# Sequence changes in a nanobody against a bacterial ABC transporter ATP-binding protein

The surface this nanobody covers on its target, a bacterial ABC transporter ATP-binding protein, is mostly the face of a helix near the C-terminus, together with neighbouring loops and a second helix. Aromatic side chains lie there among polar and charged ones.

Target sequence: MRQRAALIRTLVLKPELLLLDEPFSALDYQTRLNTANDIGNIIKKEHKTAILVTHDISEAVSLGSQVVVLTRRPATVKRVIPVQFPSGLTPLERRNTPEFKTYFNLIWKELTEHA

Starting nanobody: QVQLVESGGGPVEAGGSLRLSCAASGRTSSIYATAWFRQAPGKEREFLSVLAWENGPTSIADSVKGRFTMSRDPAKITVYLQMNGLKPEDTAVYYCAANTGRNYRGVRRPSAYDDWGQGTQVTVSS

Backbone model:
């Protein structure tokens, strides 16, 4: 949809850059969780740089090292939120931390409170 | 796909309080956000508040901040709007609405919501 035109961009680019545009949107909930967890672990293990474009706050926080919140039209960078968790957590494990709730609520406010 | 039923409206004197409820049924696992709107005669629907079902954060419209608060009971898949310090200008039909689009952008607009309740009348007398 039009939201897919809003580009999320990291400032760190490496030779093997991956762009993932709404990669899990067609999956049912449980498959989406498992696939996102597997993809996130592979990207980390292979030391890839990836840009994930998503409308799902939980995907962004569970997978990302930074979350870039864009303004509405025209899309510009509103805020860059570094995402930090205890070391060694998988994307699924991140979802069950107090840090996850904090980041979710912060991004939620950025998306909702100033229309 | 999702059915919403509001309750708790009615007449109230200025300065009084009401608590509205919105119970959801049907495919409730698909709900990402539930919101309250109101519509006074001759006016457009006005956003009041929204709650994200994941983790439970809320956003409140500036016009009612400090007087209205939103909460939920996740076991009943129900949201509430606590309205304090009611004024005659709060007289309106109050609607709850559910967003199932997996996207929180634009949730202050009525167009973000696919499922709506029938509304409950709140009438504040002076």
């Amino acid at each position: 949809m039009r939201q897919r035109a809003a580009l999320i961009r990291t400032l760190v680019l490496k030779p093997e850059l991956l762009l993932l545009d709404e990669p899990f949107s067609a999956l049912d909930y449980q498959t989406r969780l498992n696939t996102a967890n597997d993809i996130g672990n592979i990207i980390k293990k292979e030391h890839k740089t990836a840009i994930l474009v998503t409308h799902d706050i939980s995907e962004a926080v569970s997978l990302g090292s930074q979350v870039v919140v864009l303004t509405r039209r025209p899309a510009t960078v509103k805020r860059v939120i570094p995402v930090q968790f205890p070391s060694g957590l998988t994307p699924l494990e991140r979802r069950n931390t107090p840090e996850f709730k904090t980041y979710f609520n912060l991004i939620w406010k950025e998306l909702t409170e100033h229309a | 796909q999702v059915q919403l039923v509001e309750s708790g409206g009615g007449p109230v004197e200025a300065g009084g309080s009401l608590r509205l409820s919105c119970a959801a049924s049907g495919r409730t696992s698909s709900i990402y956000a539930t919101a309250w709107f109101r519509q006074a005669p001759g006016k457009e629907r006005e956003f009041l508040s929204v709650l994200a079902w994941e983790n439970g954060p809320t956003s409140i419209a500036d016009s009612v901040k400090g007087r209205f608060t939103m909460s939920r009971d996740p076991a009943k898949i129900t949201v509430y709007l606590q309205m304090n310090g009611l004024k005659p200008e709060d007289t309106a039909v109050y609607y709850c609405a559910a967003n199932t689009g997996r996207n929180y952008r634009g949730v202050r607009r009525p167009s973000a919501y696919d499922d709506w309740g029938q509304g409950t009348q709140v009438t504040v007398s002076s």

Numbering runs sequentially along each chain and follows no antibody convention. All structures and all effects of sequence changes are computed, and none is measured.

At the start, the binder's CDR2 lies against target Phe104 and Trp108. CDR3 stretches from target Arg32 and His55 across to Arg72 and Thr112, while CDR1 contributes a hydrogen bond from Tyr32 to target Arg32. Every replacement is in the binder, and each variant is built on and compared with the baseline, the best design so far.

1. For the Leu51→Tyr, Glu54→Val and Asn103→Gln variant, binding to the target probably deteriorates sharply. In the baseline, CDR2's Glu54 hydrogen-bonds to target Ser58 and rests on Phe104, Leu51 only grazes target Trp108, and CDR3's Asn103 lies against target His55. Valine cannot make that hydrogen bond, which may contribute, but the variant has no reliable modelled pose in which to check. The starting design remains the baseline.

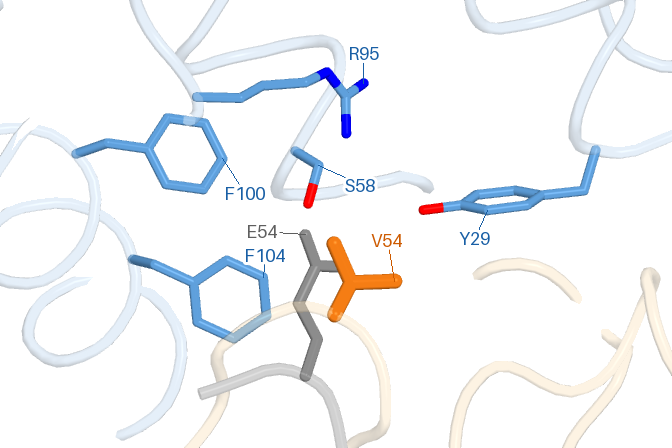
Glu54→Val with target Tyr29, Ser58, Arg95, Phe100 and Phe104; close-ups show the old side chain in gray, the new in orange and target residues in blue. The close-ups each come from a single predicted structure, whose polar contacts are dashed; the description keeps to bonds found in a majority of the models.

2. With Asn55→Ser, Ser59→Gly and Arg109→Leu included, the binder is predicted to underperform the baseline by a wide margin. Asn55 sits against target Lys101 and Phe104, and Ser59 hydrogen-bonds to target Trp108 and Thr112, a role for which glycine has no side chain. Leucine at 109 removes a positive charge near target Arg72, apparently without compensating. The variant cannot be placed with confidence and is dropped.

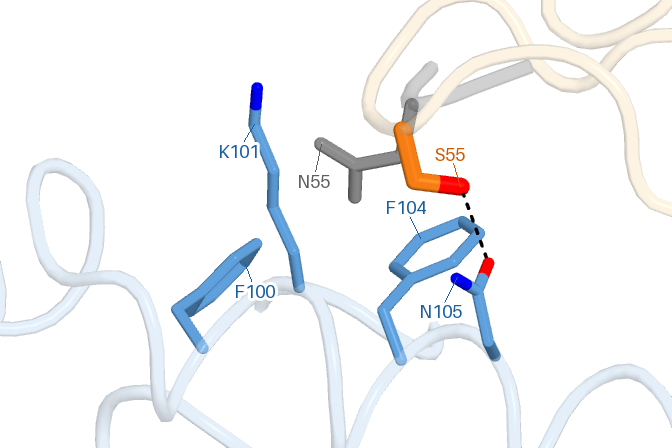
Asn55→Ser beside target Phe100, Lys101, Phe104 and Asn105.

3. Once Thr58→Phe and Ala112→Gly are made, binding is expected to decrease relative to the baseline. Thr58 in CDR2 brushes target Trp108 and Lys109, whereas phenylalanine finds no lasting partner. Binder position 112, in CDR3, has no persistent contact in either form, and binder Ala52 gains one with target Phe104. These contacts do not explain the loss. Neither replacement is kept.

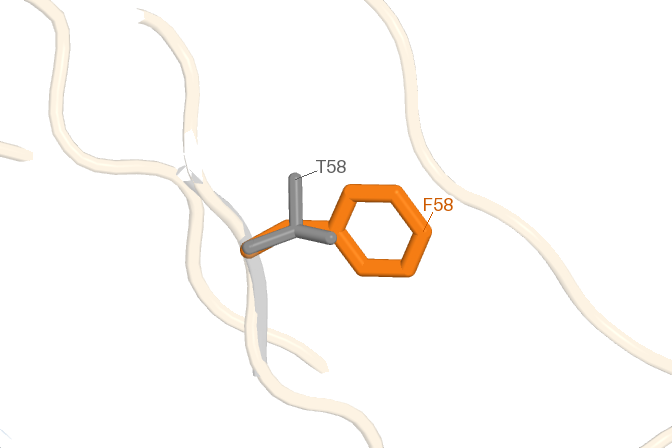
Thr58→Phe, with the old binder superposed on the new pose and no target residue near enough to draw.

4. For the Pro57→Ser, Thr58→Ile and Arg108→Phe variant, the predicted affinity declines. Pro57 nestles against target Phe104, Asn105 and Trp108; serine keeps Trp108 and hydrogen-bonds to Asn105 but loses Phe104. Ile58 is as marginal as threonine. In CDR3, Phe108 lies against target Thr112 and His114 in place of arginine's hydrogen bond to the Thr112 backbone, and binder Arg105 releases the backbone of target Leu70. The new contacts seem a poor exchange, and the baseline stands.

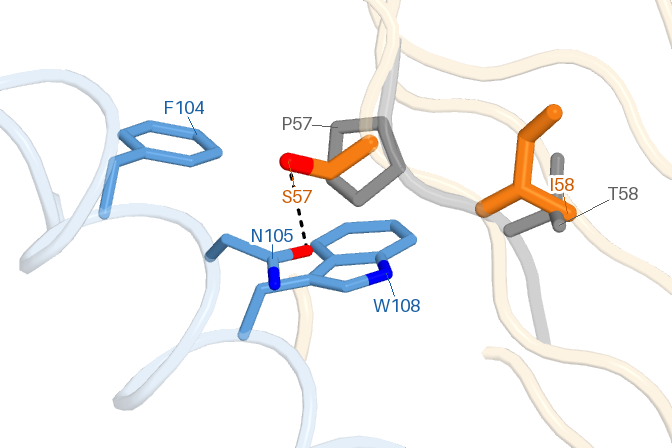
Pro57→Ser and Thr58→Ile with target Phe104, Asn105 and Trp108.

5. For the Arg102→Tyr and Arg109→Tyr variant, binding probably weakens. These CDR3 arginines sit near target Arg32 and Arg72, respectively, and the tyrosines pack against the same residues without the like charge. Position 102, however, trades a hydrogen bond to the backbone of target Ser25 for one from its own backbone to target His55. Relieving the apparent repulsion seems insufficient, so both arginines stay.

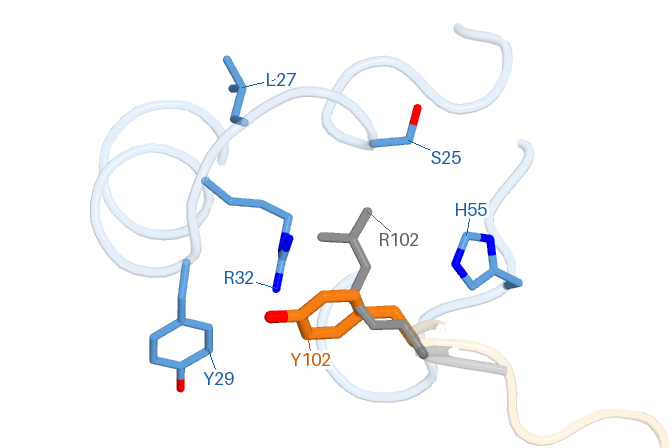
Arg102→Tyr among target Ser25, Leu27, Tyr29, Arg32 and His55.

6. With Tyr32→His, Asn55→Phe and Val107→Ile included, the binder is predicted to outbind the baseline. Phe55 keeps asparagine's contacts with target Lys101 and Phe104 and also reaches Phe100. Ile107 rests on target Thr112 as valine does, and the backbone of binder Thr58 gains a hydrogen bond to target Lys109. His32 gives up the bond to target Arg32. Joining the target's aromatic rings is a plausible source of the gain, though Phe55 is not tested alone. This variant becomes the baseline.

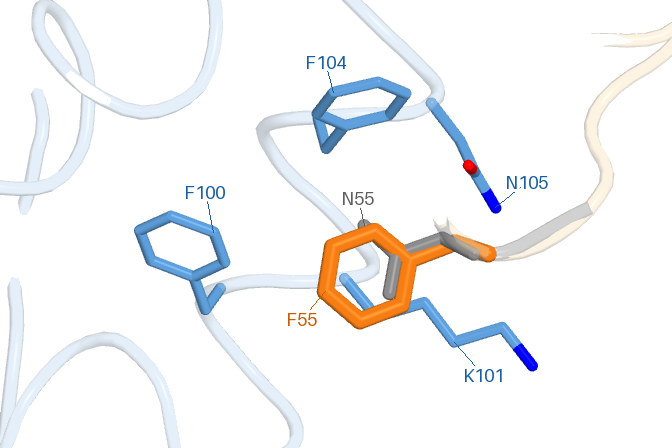
Asn55→Phe with target Phe100, Lys101, Phe104 and Asn105.

7. Once Thr58→Ile, Asn99→Leu and Arg102→Ser are made, binding is expected to fall far below the baseline. Position 58 loses its backbone bond to target Lys109, position 99 has no stable contact either way, and Ser102 touches target His55 instead of Arg32. CDR3 appears to resettle: Tyr104 leaves target Ile57 for the His55 backbone and Leu111, Asn103 loses target His55, and Arg108 loses its bond to target Thr112. That rearrangement may be the cost, and the variant is discarded.

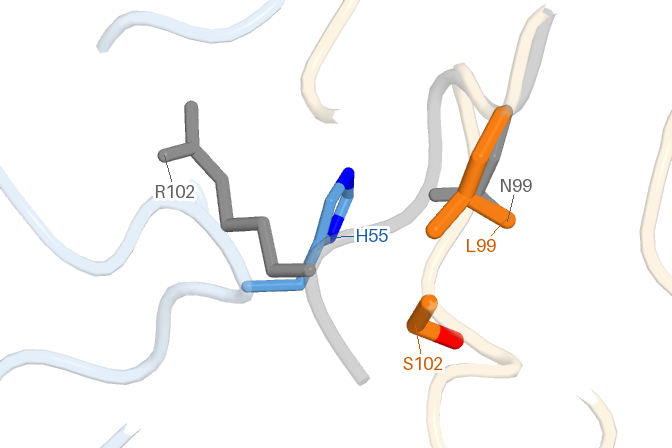
Arg102→Ser and Asn99→Leu with target His55, the old binder superposed on the new pose.

8. For the Ser59→Arg and Asn99→Arg variant, the predicted affinity improves. In this baseline Ser59 only skims target Trp108, Thr112 and Glu113. Arginine packs against them and hydrogen-bonds to target Thr112 and the Lys109 backbone, its length and positive tip suiting the C-terminal end of a helix. Binder Arg108 also picks up target Ala115 and the Glu113 backbone. Arg99 has no regular partner, so Arg59 is the likelier contributor, although the two are not separated. Both are carried forward.

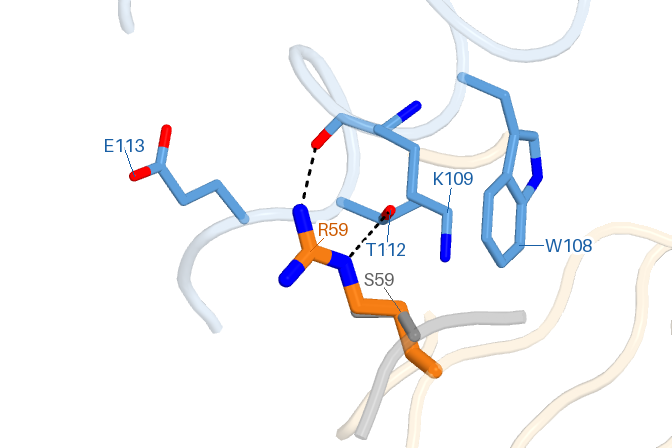
Ser59→Arg with target Trp108, Lys109, Thr112 and Glu113.

9. For the His32→Gly and Gly56→Tyr variant, binding probably improves. Neither position touches the target consistently, before or after, so direct contacts give no explanation. Elsewhere, binder Arg102 moves away from target Arg32 and onto Tyr29, binder Glu54 approaches the like-charged target Asp56, and binder Pro57 loses target Asn105. An indirect effect on the shape of CDR1 or CDR2 is possible. Both replacements enter the baseline.

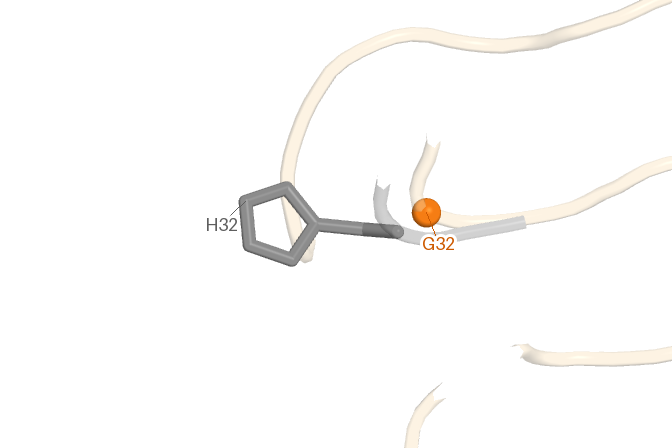
His32→Gly, with no target residue near enough to draw.

10. With Phe55→Thr, Tyr104→Leu and Arg108→Asn included, the binder is predicted to fall far short of the baseline. Thr55 keeps target Phe100 and Lys101 but loses Phe104. Binder Leu104 stays on target Phe104 and Trp108 but no longer reaches Ile57. Asn108 merely grazes target Glu113, whereas arginine bonds to the Thr112 and Glu113 backbones and lies along His114 and Ala115. Binder Arg59 also loses its bonds to the target backbone. The shorter side chains seem to sacrifice more than a new salt bridge from binder Glu54 to target Arg95 can repay, and none is kept.

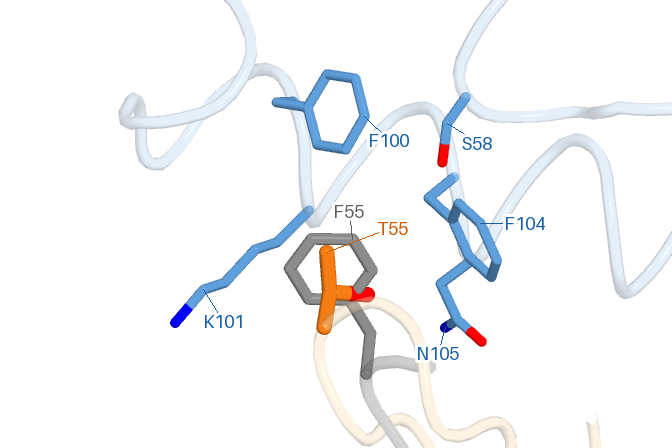
Phe55→Thr with target Ser58, Phe100, Lys101, Phe104 and Asn105.

11. Once Thr58→Ala and Arg102→Tyr are made, binding is expected to decrease. Alanine brushes target Trp108 and Lys109 much as threonine does. Arg102 lies on target Tyr29, despite being close to Arg95, while tyrosine has only a glancing contact with target His55. The lost packing may matter more than the like charge, though an effect of Ala58 cannot be excluded. The baseline is unchanged.

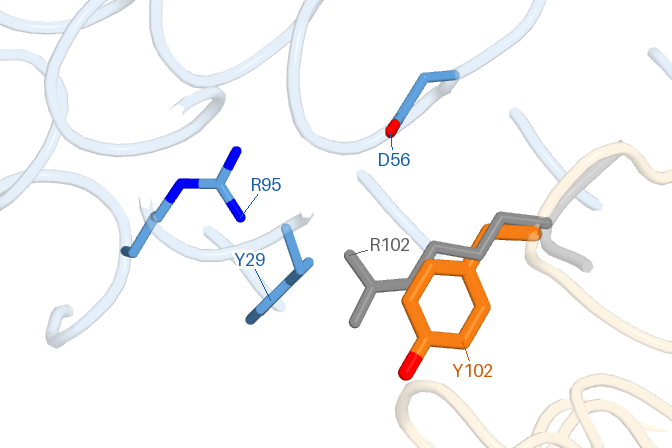
Arg102→Tyr with target Tyr29, Asp56 and Arg95.

12. For the Pro57→Phe and Asn103→Ile variant, the computed affinity declines. Phe57 adds target Lys101 and Asn105 to proline's contacts with Phe104 and Trp108, and Ile103 stays on target His55. Yet binder Arg59 loses its bond to the target Lys109 backbone, and binder Arg105 comes off target Leu111. Extra local contact may come at the price of poorer seating elsewhere. The pair is set aside.

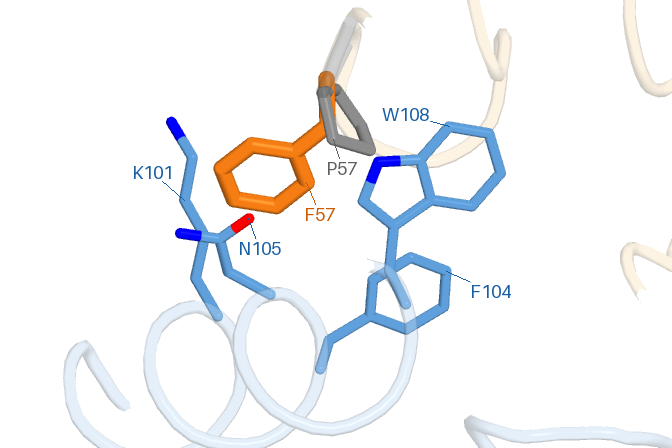
Pro57→Phe with target Lys101, Phe104, Asn105 and Trp108.

13. For the Pro57→Trp and Thr58→Leu variant, binding probably deteriorates greatly. The baseline's compact proline fits against target Phe104 and Trp108, with Thr58 at the fringe of the interface. Tryptophan is much bulkier and lacks proline's backbone restraint, so it could disturb CDR2, but no dependable pose emerges to show this. The baseline is retained.

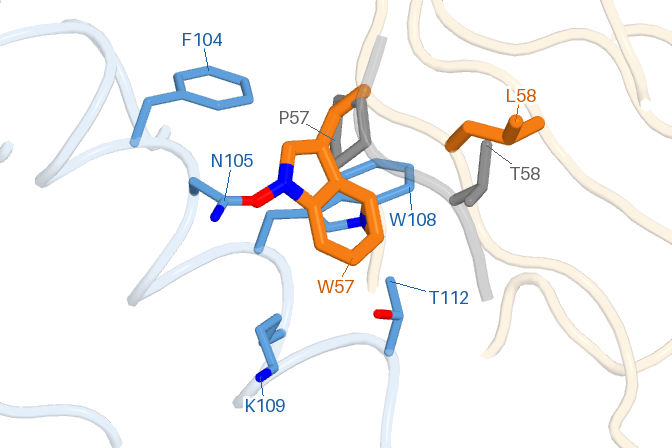
Pro57→Trp and Thr58→Leu with target Phe104, Asn105, Trp108, Lys109 and Thr112.

14. With Arg59→Ser and Arg105→Phe included, the binder is predicted to underperform the baseline. Back as serine, position 59 keeps only target Trp108 and loses its hydrogen bonds at the helix end. Phe105 leans on target Arg72, giving up arginine's bond to the Leu70 backbone and its contact with Leu111. Binder Arg108 also loses its hold on target Glu113 and Ala115. Both replacements remove donors to the target backbone, a reasonable explanation, and neither is adopted.

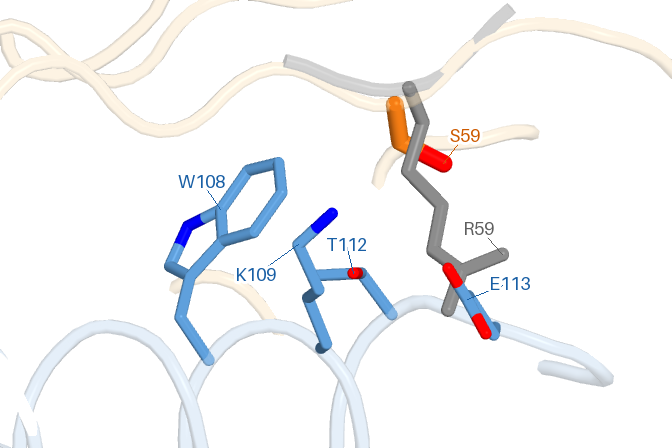
Arg59→Ser with target Trp108, Lys109, Thr112 and Glu113.

15. Once Tyr56→Gly, Pro57→Ala and Thr100→Ser are made, binding is expected to drop below the baseline. Ala57 retains target Trp108 but, unlike proline, misses Phe104. Binder positions 56 and 100 make no sustained contact in either form. The lost packing could account for the decline, as could an indirect effect of removing Tyr56, which belongs to an earlier favorable pair. The baseline holds.

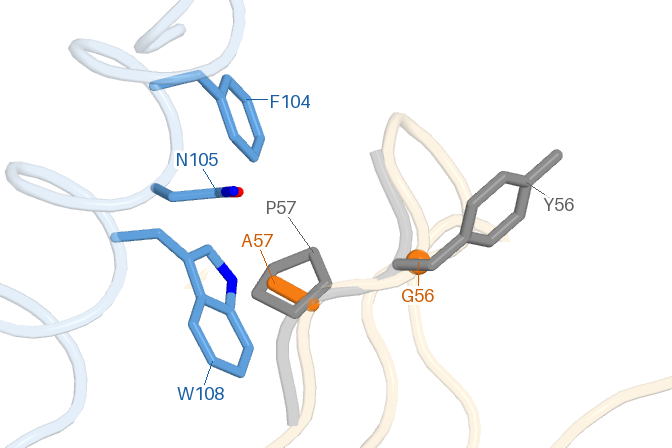
Pro57→Ala and Tyr56→Gly with target Phe104, Asn105 and Trp108.

16. For the Val50→Phe and Arg105→Asn variant, the predicted affinity declines steeply. Phe50 touches target Trp108 as valine does, but binder Ala52 loses that ring and binder Arg59 loses its packing and backbone bond with target Thr112, suggesting that the added bulk displaces CDR2. Asn105, presumably too short, keeps neither target Leu70 nor Leu111. Neither replacement is carried forward.

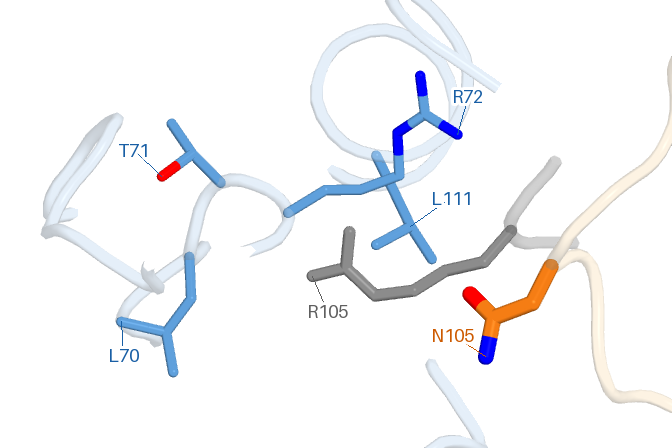
Arg105→Asn with target Leu70, Thr71, Arg72 and Leu111.

The best design overall is variant 9, which differs from the start by Tyr32→Gly, Asn55→Phe, Gly56→Tyr, Ser59→Arg, Asn99→Arg and Val107→Ile. Its interface is modelled with confidence, and it is predicted to bind far better than the starting nanobody.

Final sequence: QVQLVESGGGPVEAGGSLRLSCAASGRTSSIGATAWFRQAPGKEREFLSVLAWEFYPTRIADSVKGRFTMSRDPAKITVYLQMNGLKPEDTAVYYCAARTGRNYRGIRRPSAYDDWGQGTQVTVSS

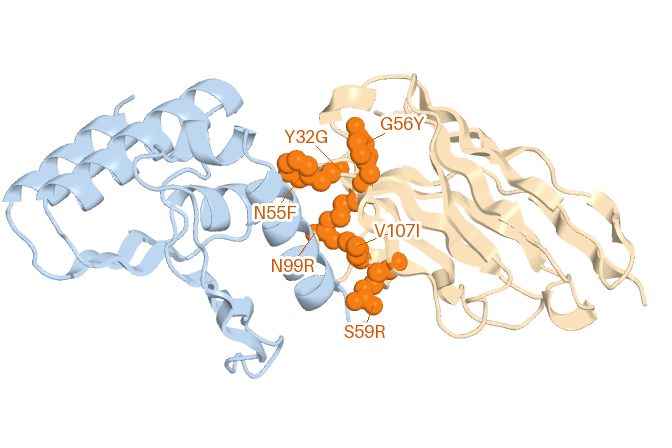
The final complex, with the target in pale blue, the binder in pale orange and side chains that differ from the start as orange spheres.

For this target, the predictions favor a close cover over the aromatic helix face formed by Phe100, Phe104 and Trp108. The binder supplies it with aromatic rings at 55 and 104, proline at 57, small hydrophobic residues at 50 and 52, and an aliphatic one at 107. They also favor long hydrogen-bond donors that reach the target backbone: binder Arg59 and Arg108 around the helix end, and Arg105 at target Leu70. At the edge, they favor keeping binder Glu54, Arg102 and Asn103 against target Ser58, Tyr29 and His55, respectively.

The predictions argue against adding bulk at binder position 50, replacing Pro57 or Thr58, and shortening the interface arginines or aromatics. Removing an arginine merely because a like charge lies nearby brings no predicted gain in any variant tried. Since every variant combines replacements, these preferences are inferred from recurring patterns and modelled contacts, and none is established for a single residue alone.